# Side-chain swaps in a minibinder against acyl carrier protein

The target was acyl carrier protein from Pseudomonadota.

Target sequence: MNRVERERIVAFLRERILQRTGLPEARLDNDTPLTDLGIKSVDVVLISGEIEDHFDLEVDPVMMFEYRTVDAVADRLLVLLERA

Starting binder: SEELRKEAVELIEEVIELLIELYEDPDSVSPDELEEKYERGRGMYKKLKKVNKDGDEEDEELMKALEILMRELPKAKRRLKRAKARKDDRKDD

Structure prediction before any mutation:
Amino acid sequence: MNRVERERIVAFLRERILQRTGLPEARLDNDTPLTDLGIKSVDVVLISGEIEDHFDLEVDPVMMFEYRTVDAVADRLLVLLERA
Amino acid sequence: SEELRKEAVELIEEVIELLIELYEDPDSVSPDELEEKYERGRGMYKKLKKVNKDGDEEDEELMKALEILMRELPKAKRRLKRAKARKDDRKDD
């Protein structure tokens, strides 16, 4: 159950990041800091809102800068979803 | 206008940098800094709303980002004030 849920979270995060940034899928490694990929600050804030809406959570709007990578954000979201 | 959009992007980046600084080093951020950004964000949102008569997608995304940040800034300020109050209580012990 947690593995499938984590895979869904990772897929969601990757899709939103790729759609907004235009990066090739191969350039978005789940363990690479997002700041190294040149993600725009506006996109980070907008994706945080999409995370809130999709998962029905409250999240820090700079979460992806705080946790830095897709993997770390996904792990954090799993924690938040278990407490919800 | 393109000048207003540039100003909005710059403000959004300033707010993001302040929130990251708050996360990394809360002692370096004051509640007044958070309030100042909140007031500037409100002003920018109003300016964008006035000029967004055509429903331009870029303007709407900037307004949405500002709206998200404007919801967070008062919450961050309250959390920071509570953290500083707890720190002062421990020093009084």

All structures and binding outcomes here were predicted, with no experimental measurements behind them.

## Round 1: I16→L + E61→D

With these swaps, the binder was predicted to bind much as before. On its first helix, L16 kept target S41 and V45 but let go of V62 and F65. On its third, the shorter D61 preserved the salt bridge to target R20. The starting design remained the reference, the best design so far.

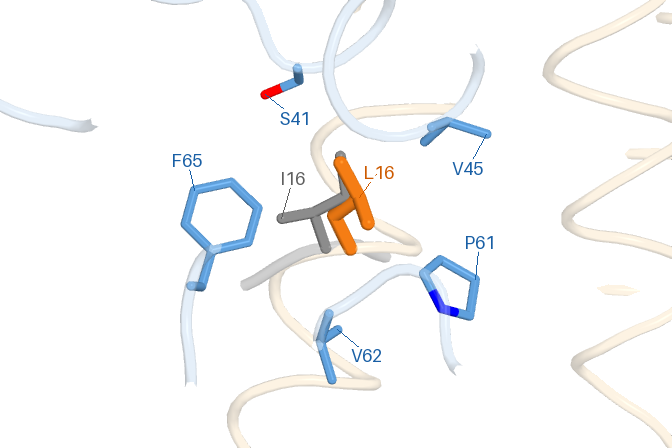
I16→L near target S41, V45, P61, V62 and F65, with the old side chain gray, the new orange and target residues blue. These views use one predicted model apiece and draw its polar contacts as dashes; the text follows the consensus of the predictions, so the two can differ.

## Round 2: I12→W + I16→Q

The computed effect on binding was strongly negative. Binder I12 had rested on target V42, and I16 on a largely nonpolar patch. The variant could not be placed reliably, so crowding by tryptophan and the cost of burying glutamine were only possible explanations.

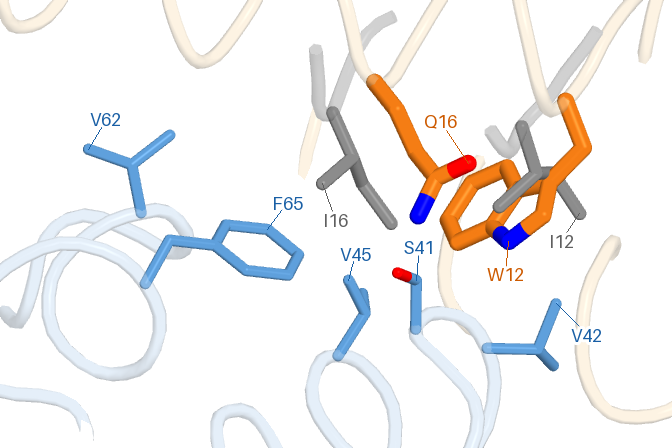
I12→W and I16→Q beside target S41, V42, V45, V62 and F65.

## Round 3: I20→V + E61→V + L69→F + E72→L

Binding was expected to fall steeply, and no trustworthy complex emerged. Binder I20 had covered target V62 and F65, while binder L69 and E72 had met target P61. Valine could not replace the salt bridge from binder E61, although that loss was not tested alone.

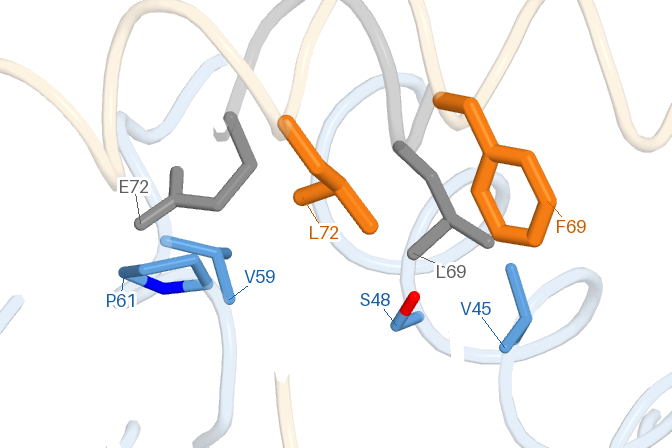
L69→F and E72→L near target V45, S48, V59 and P61.

## Round 4: E61→K + I68→T + L69→I + E72→Y

Predicted binding deteriorated sharply against the reference. Binder K61 replaced the acidic partner of target R20 with a positive charge, and binder I69 only grazed target V45. Binder T68 and Y72 still met target V45 and P61, respectively, so the broken bridge and looser packing seemed the likelier causes.

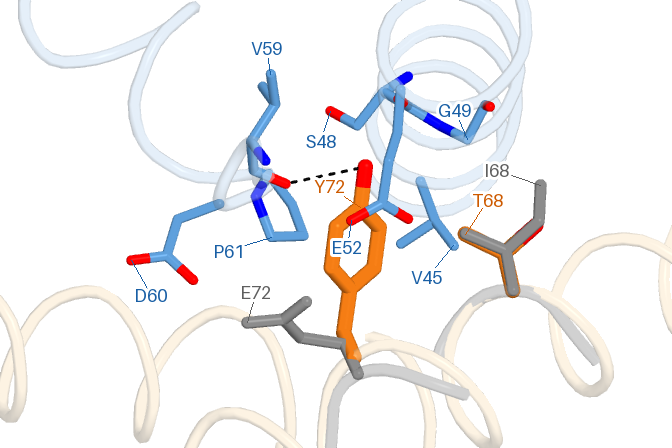
E72→Y and I68→T near target V45, E52, D60 and P61, with the old binder superimposed on the new pose.

## Round 5: Y23→R + E72→Y

With this pair, the binder was predicted to bind more avidly. Binder Y23 had leaned on target E66, whereas R23 formed salt bridges with target D60 and E66. Binder Y72 kept the contact with target P61 and added a hydrogen bond to D60.

Binder I68 also reached target L46 and G49, and binder R79 paired with target E58. A cation and an aromatic hydrogen-bond donor plausibly suited this acidic region. Both swaps entered the new reference.

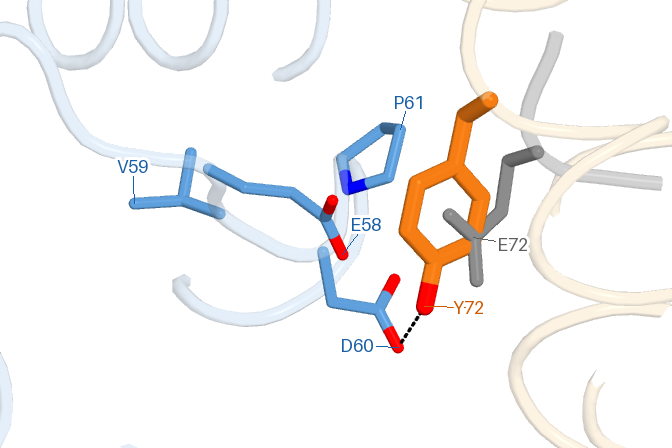
E72→Y beside target E58, V59, D60 and P61.

## Round 6: I12→V + R23→Q + Y72→I + K75→S

The modelled effect was negative. Binder V12 still touched target V42, but binder Q23 traded its salt bridges for a hydrogen bond to target E66. Binder I72 lost target D60, and binder S75 lost target E58. Together, these changes probably loosened the hold on the acidic loop.

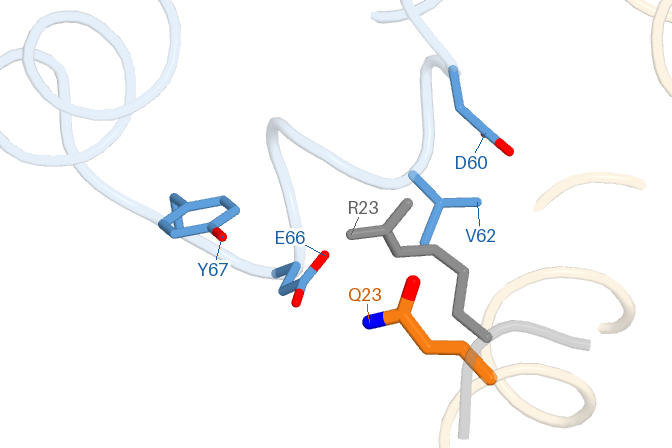
R23→Q near target D60, V62, E66 and Y67.

## Round 7: R23→P + E61→I + L62→H + Y72→W

Binding was expected to drop greatly. Binder W72 spread along target E58 to P61, but the salt bridges from binder positions 23 and 61 vanished, and H62 gave up leucine's contact with target V42. Proline may also have disturbed the first helix.

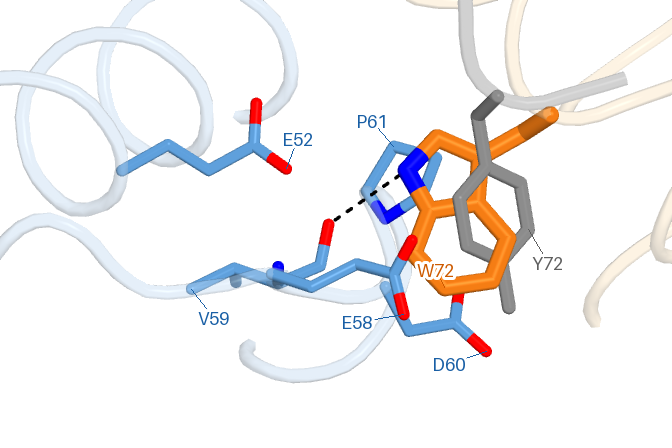
Y72→W beside target E52, E58, V59, D60 and P61.

## Round 8: R23→S + E61→D

Predicted binding held about steady, and the reference was retained. Binder S23 hydrogen-bonded to target E66 in place of arginine's salt bridges, while binder D61 again paired with target R20. This suggested that the charge at position 23 was dispensable here.

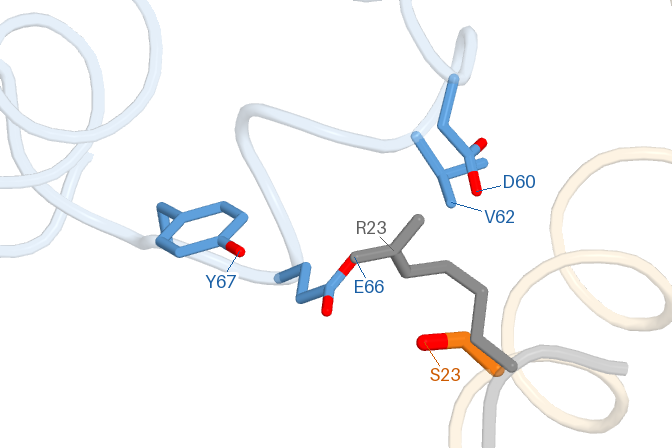
R23→S near target D60, V62, E66 and Y67.

## Round 9: R23→G + K64→R + A65→R + Y72→W

With these swaps, the binder was predicted to bind far less avidly, and its placement was too uncertain to read contacts. Binder A65 had nestled against target V45 and L46, where arginine may not have fitted. Glycine could also have destabilized the first helix.

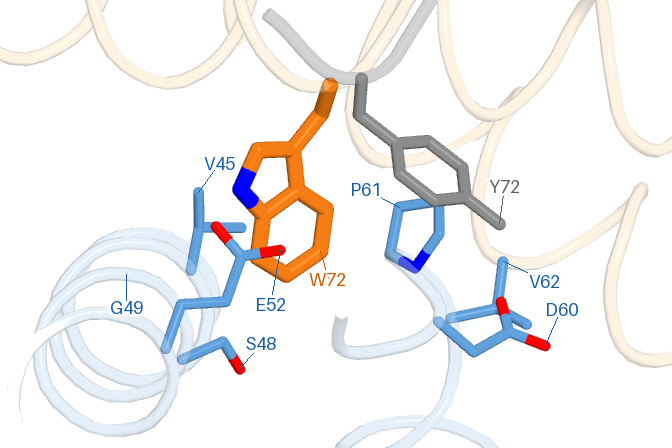
Y72→W near target V45, E52, D60 and P61.

## Round 10: R71→K + R79→K

The computed effect was roughly neutral, leaving the reference unchanged. Binder R71 and R79 had formed salt bridges with target E52 and E58, respectively, and neither lysine found a lasting partner. Those bridges apparently contributed little, as is common for ion pairs exposed to water.

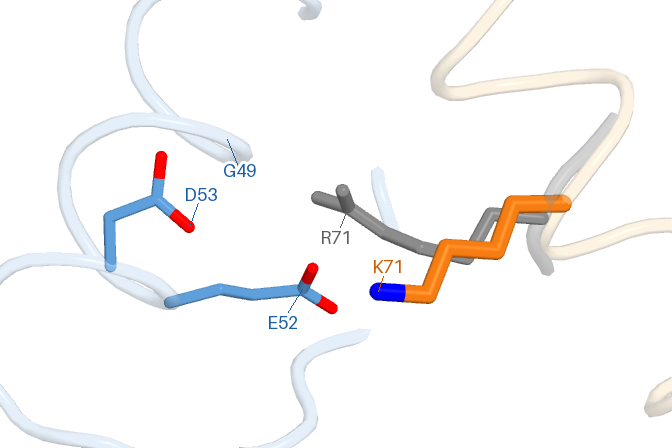
R71→K beside target G49, E52 and D53.

## Round 11: E3→Q + K6→R + I20→M + A76→N

Binding was expected to rise. The longer, flexible binder M20 kept isoleucine's contacts with target V62 and F65 and extended to E66. Binder N76 hydrogen-bonded to target D60, which alanine had not engaged.

Binder positions 3 and 6 stayed off the interface, making M20 and N76 the likelier contributors, though neither was isolated. The gain came despite binder I16 losing target S41 and V62, and binder E61 approaching the similarly charged target D43. All four swaps passed into the new reference.

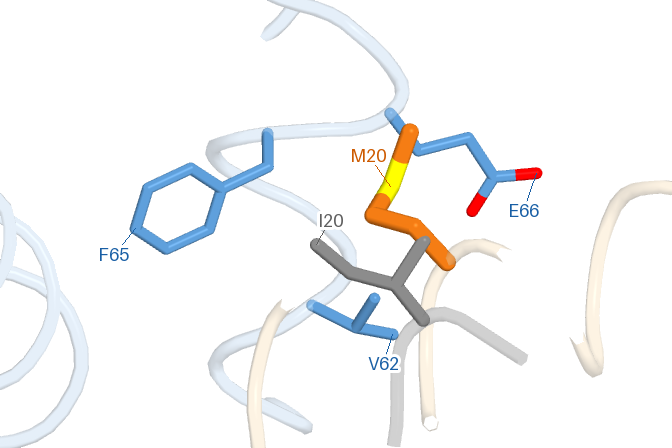
I20→M beside target V62, F65 and E66.

## Round 12: E13→K + I16→L + L19→Y + K64→Y

Predicted binding deteriorated relative to the reference. Yet binder K13 settled against target S41, binder L16 touched a broader patch than isoleucine had, and the tyrosines preserved contacts with target V62 and L46. The contacts did not explain the decline.

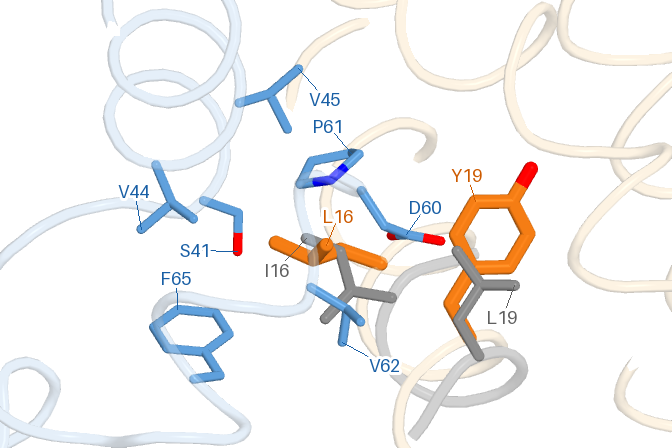
I16→L and L19→Y near target S41, V44, P61, V62 and F65.

## Round 13: M20→L + K64→E + Y72→V + N76→S

With this set, the binder was predicted to bind less avidly. Binder L20 and E64 kept their predecessors' partners. In the reference, binder Y72 had lain along the loop and hydrogen-bonded to target E52 and the V59 backbone; valine retained only target P61. Binder S76 also lost target D60, so weaker anchoring around the loop was a reasonable explanation.

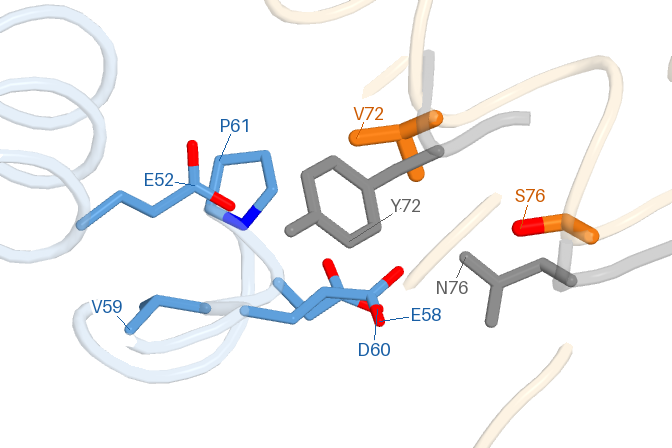
Y72→V and N76→S near target E52, E58, V59, D60 and P61.

## Round 14: I16→Y + L19→W + M20→I + E61→N

The modelled effect was strongly negative. Binder Y16 gained a hydrogen bond to the backbone of target P61, but binder I68 and L69 lost that proline, and W19 only brushed target V62. The large rings may have shifted the helices, while neutral binder N61 gave up the bridge to target R20.

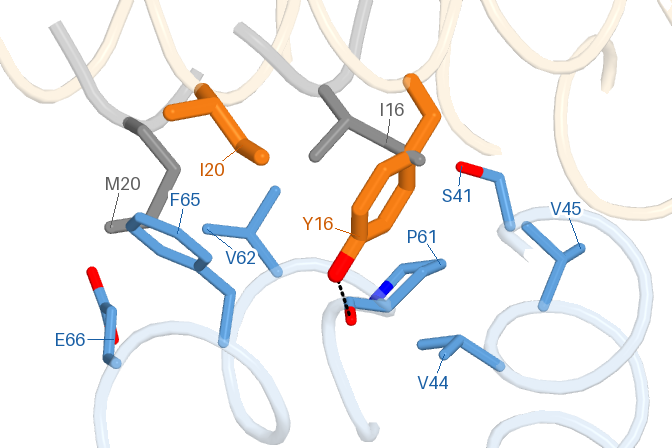
I16→Y and M20→I near target S41, V45, P61, V62 and F65.

## Round 15: M20→F + E61→A + R71→A + R79→I

Binding was expected to fall sharply. Binder F20 kept target V62 and F65 but missed E66, and the alanines removed salt bridges to target R20 and E52. Since losing the latter had been tolerated in round 10, suspicion fell more on binder position 61.

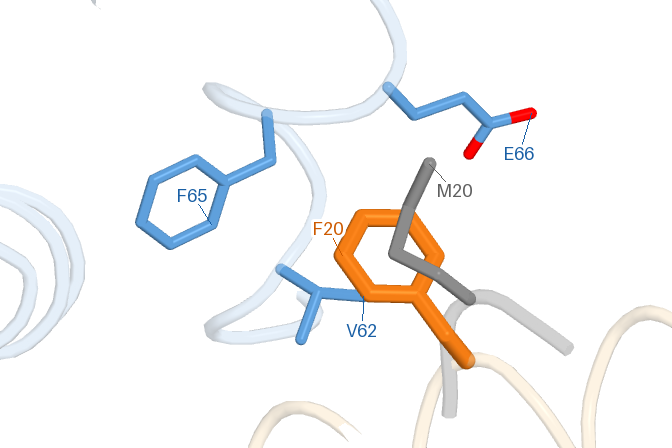
M20→F beside target V62, F65 and E66.

## Round 16: L19→G + R23→K + A65→L + R79→L

Predicted binding deteriorated greatly. Binder G19 scarcely reached target V62, and binder K23 kept a salt bridge only to target D60. Binder L65 met target V42 instead of V45, while binder I12 lost target V42, suggesting that the added bulk displaced neighbouring packing.

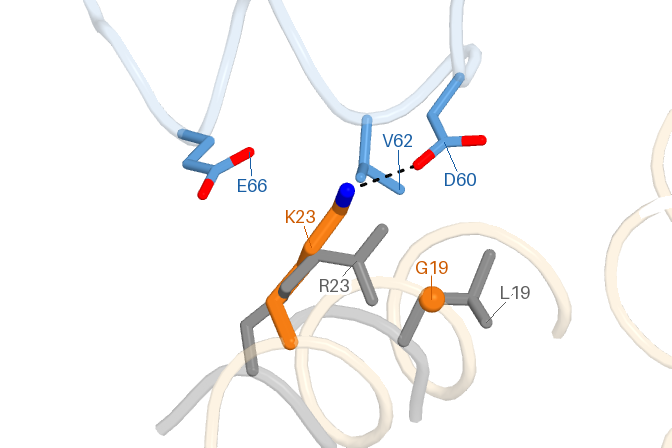
R23→K and L19→G near target D60, V62 and E66.

## Round 17: V9→L + E13→N + A65→I + I68→S

With these swaps, the binder was predicted to bind far less avidly. Its L9 and N13 made no lasting contacts, and S68 largely withdrew from target V45 and P61. Again, a larger binder residue 65 reached target V42 as binder I12 lost it, consistent with crowding.

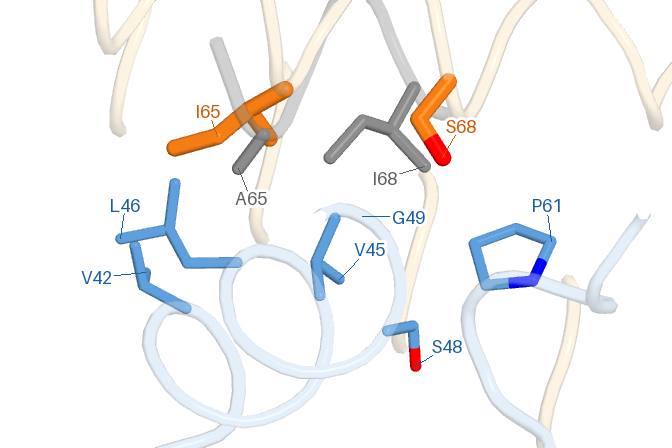
A65→I and I68→S near target V42, V45, L46 and P61.

## Round 18: E13→H + M20→K + L62→M + I68→F

The computed effect was strongly negative. Binder F68 extended to target S48, G49 and E52, but binder K64 lost target L46 and binder N76 lost its hydrogen bond to target D60. Binder K20 also brought a charge beside the nonpolar target V62 and F65. These costs may have outweighed the ring's wider reach.

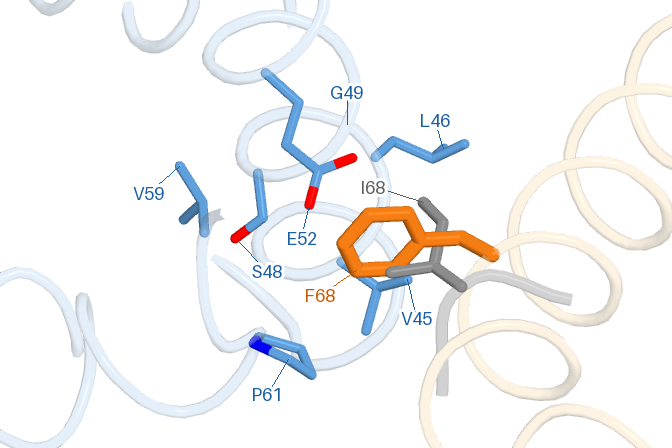
I68→F near target V45, S48, G49, E52 and P61.

## The final design

The best design came from round 11 and was predicted to bind better than the start, with a confidently modelled interface. It carried E3→Q + K6→R + I20→M + Y23→R + E72→Y + A76→N.

Final binder: SEQLRREAVELIEEVIELLMELREDPDSVSPDELEEKYERGRGMYKKLKKVNKDGDEEDEELMKALEILMRYLPKNKRRLKRAKARKDDRKDD

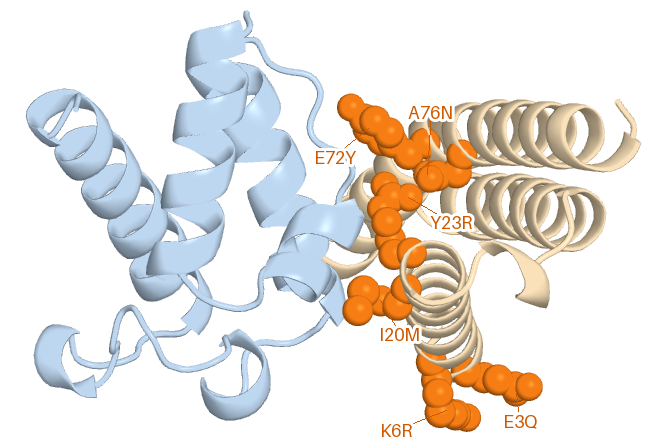
The final complex, with the target pale blue, the binder pale orange and side chains that differ from the start as orange spheres.

## What this target wanted from a binder

The predictions favored a closely fitted nonpolar centre. Binder I12, I16, L19 and M20 on the first helix, with L62, A65, I68 and L69 on the third, covered target V42, V45, L46, P61, V62 and F65.

At the edges, they favored an acid at binder position 61, either glutamate or aspartate, facing target R20. Around target E52, D60 and E66, they favored hydrogen-bond donors: tyrosine at binder position 72, asparagine at 76 and arginine at 23, where serine was also tolerated.

The changes to avoid were removing the acid at binder position 61, enlarging A65, and making I68 polar or aromatic. Each always accompanied a large predicted loss, though always alongside other swaps, so its individual cost remained an inference.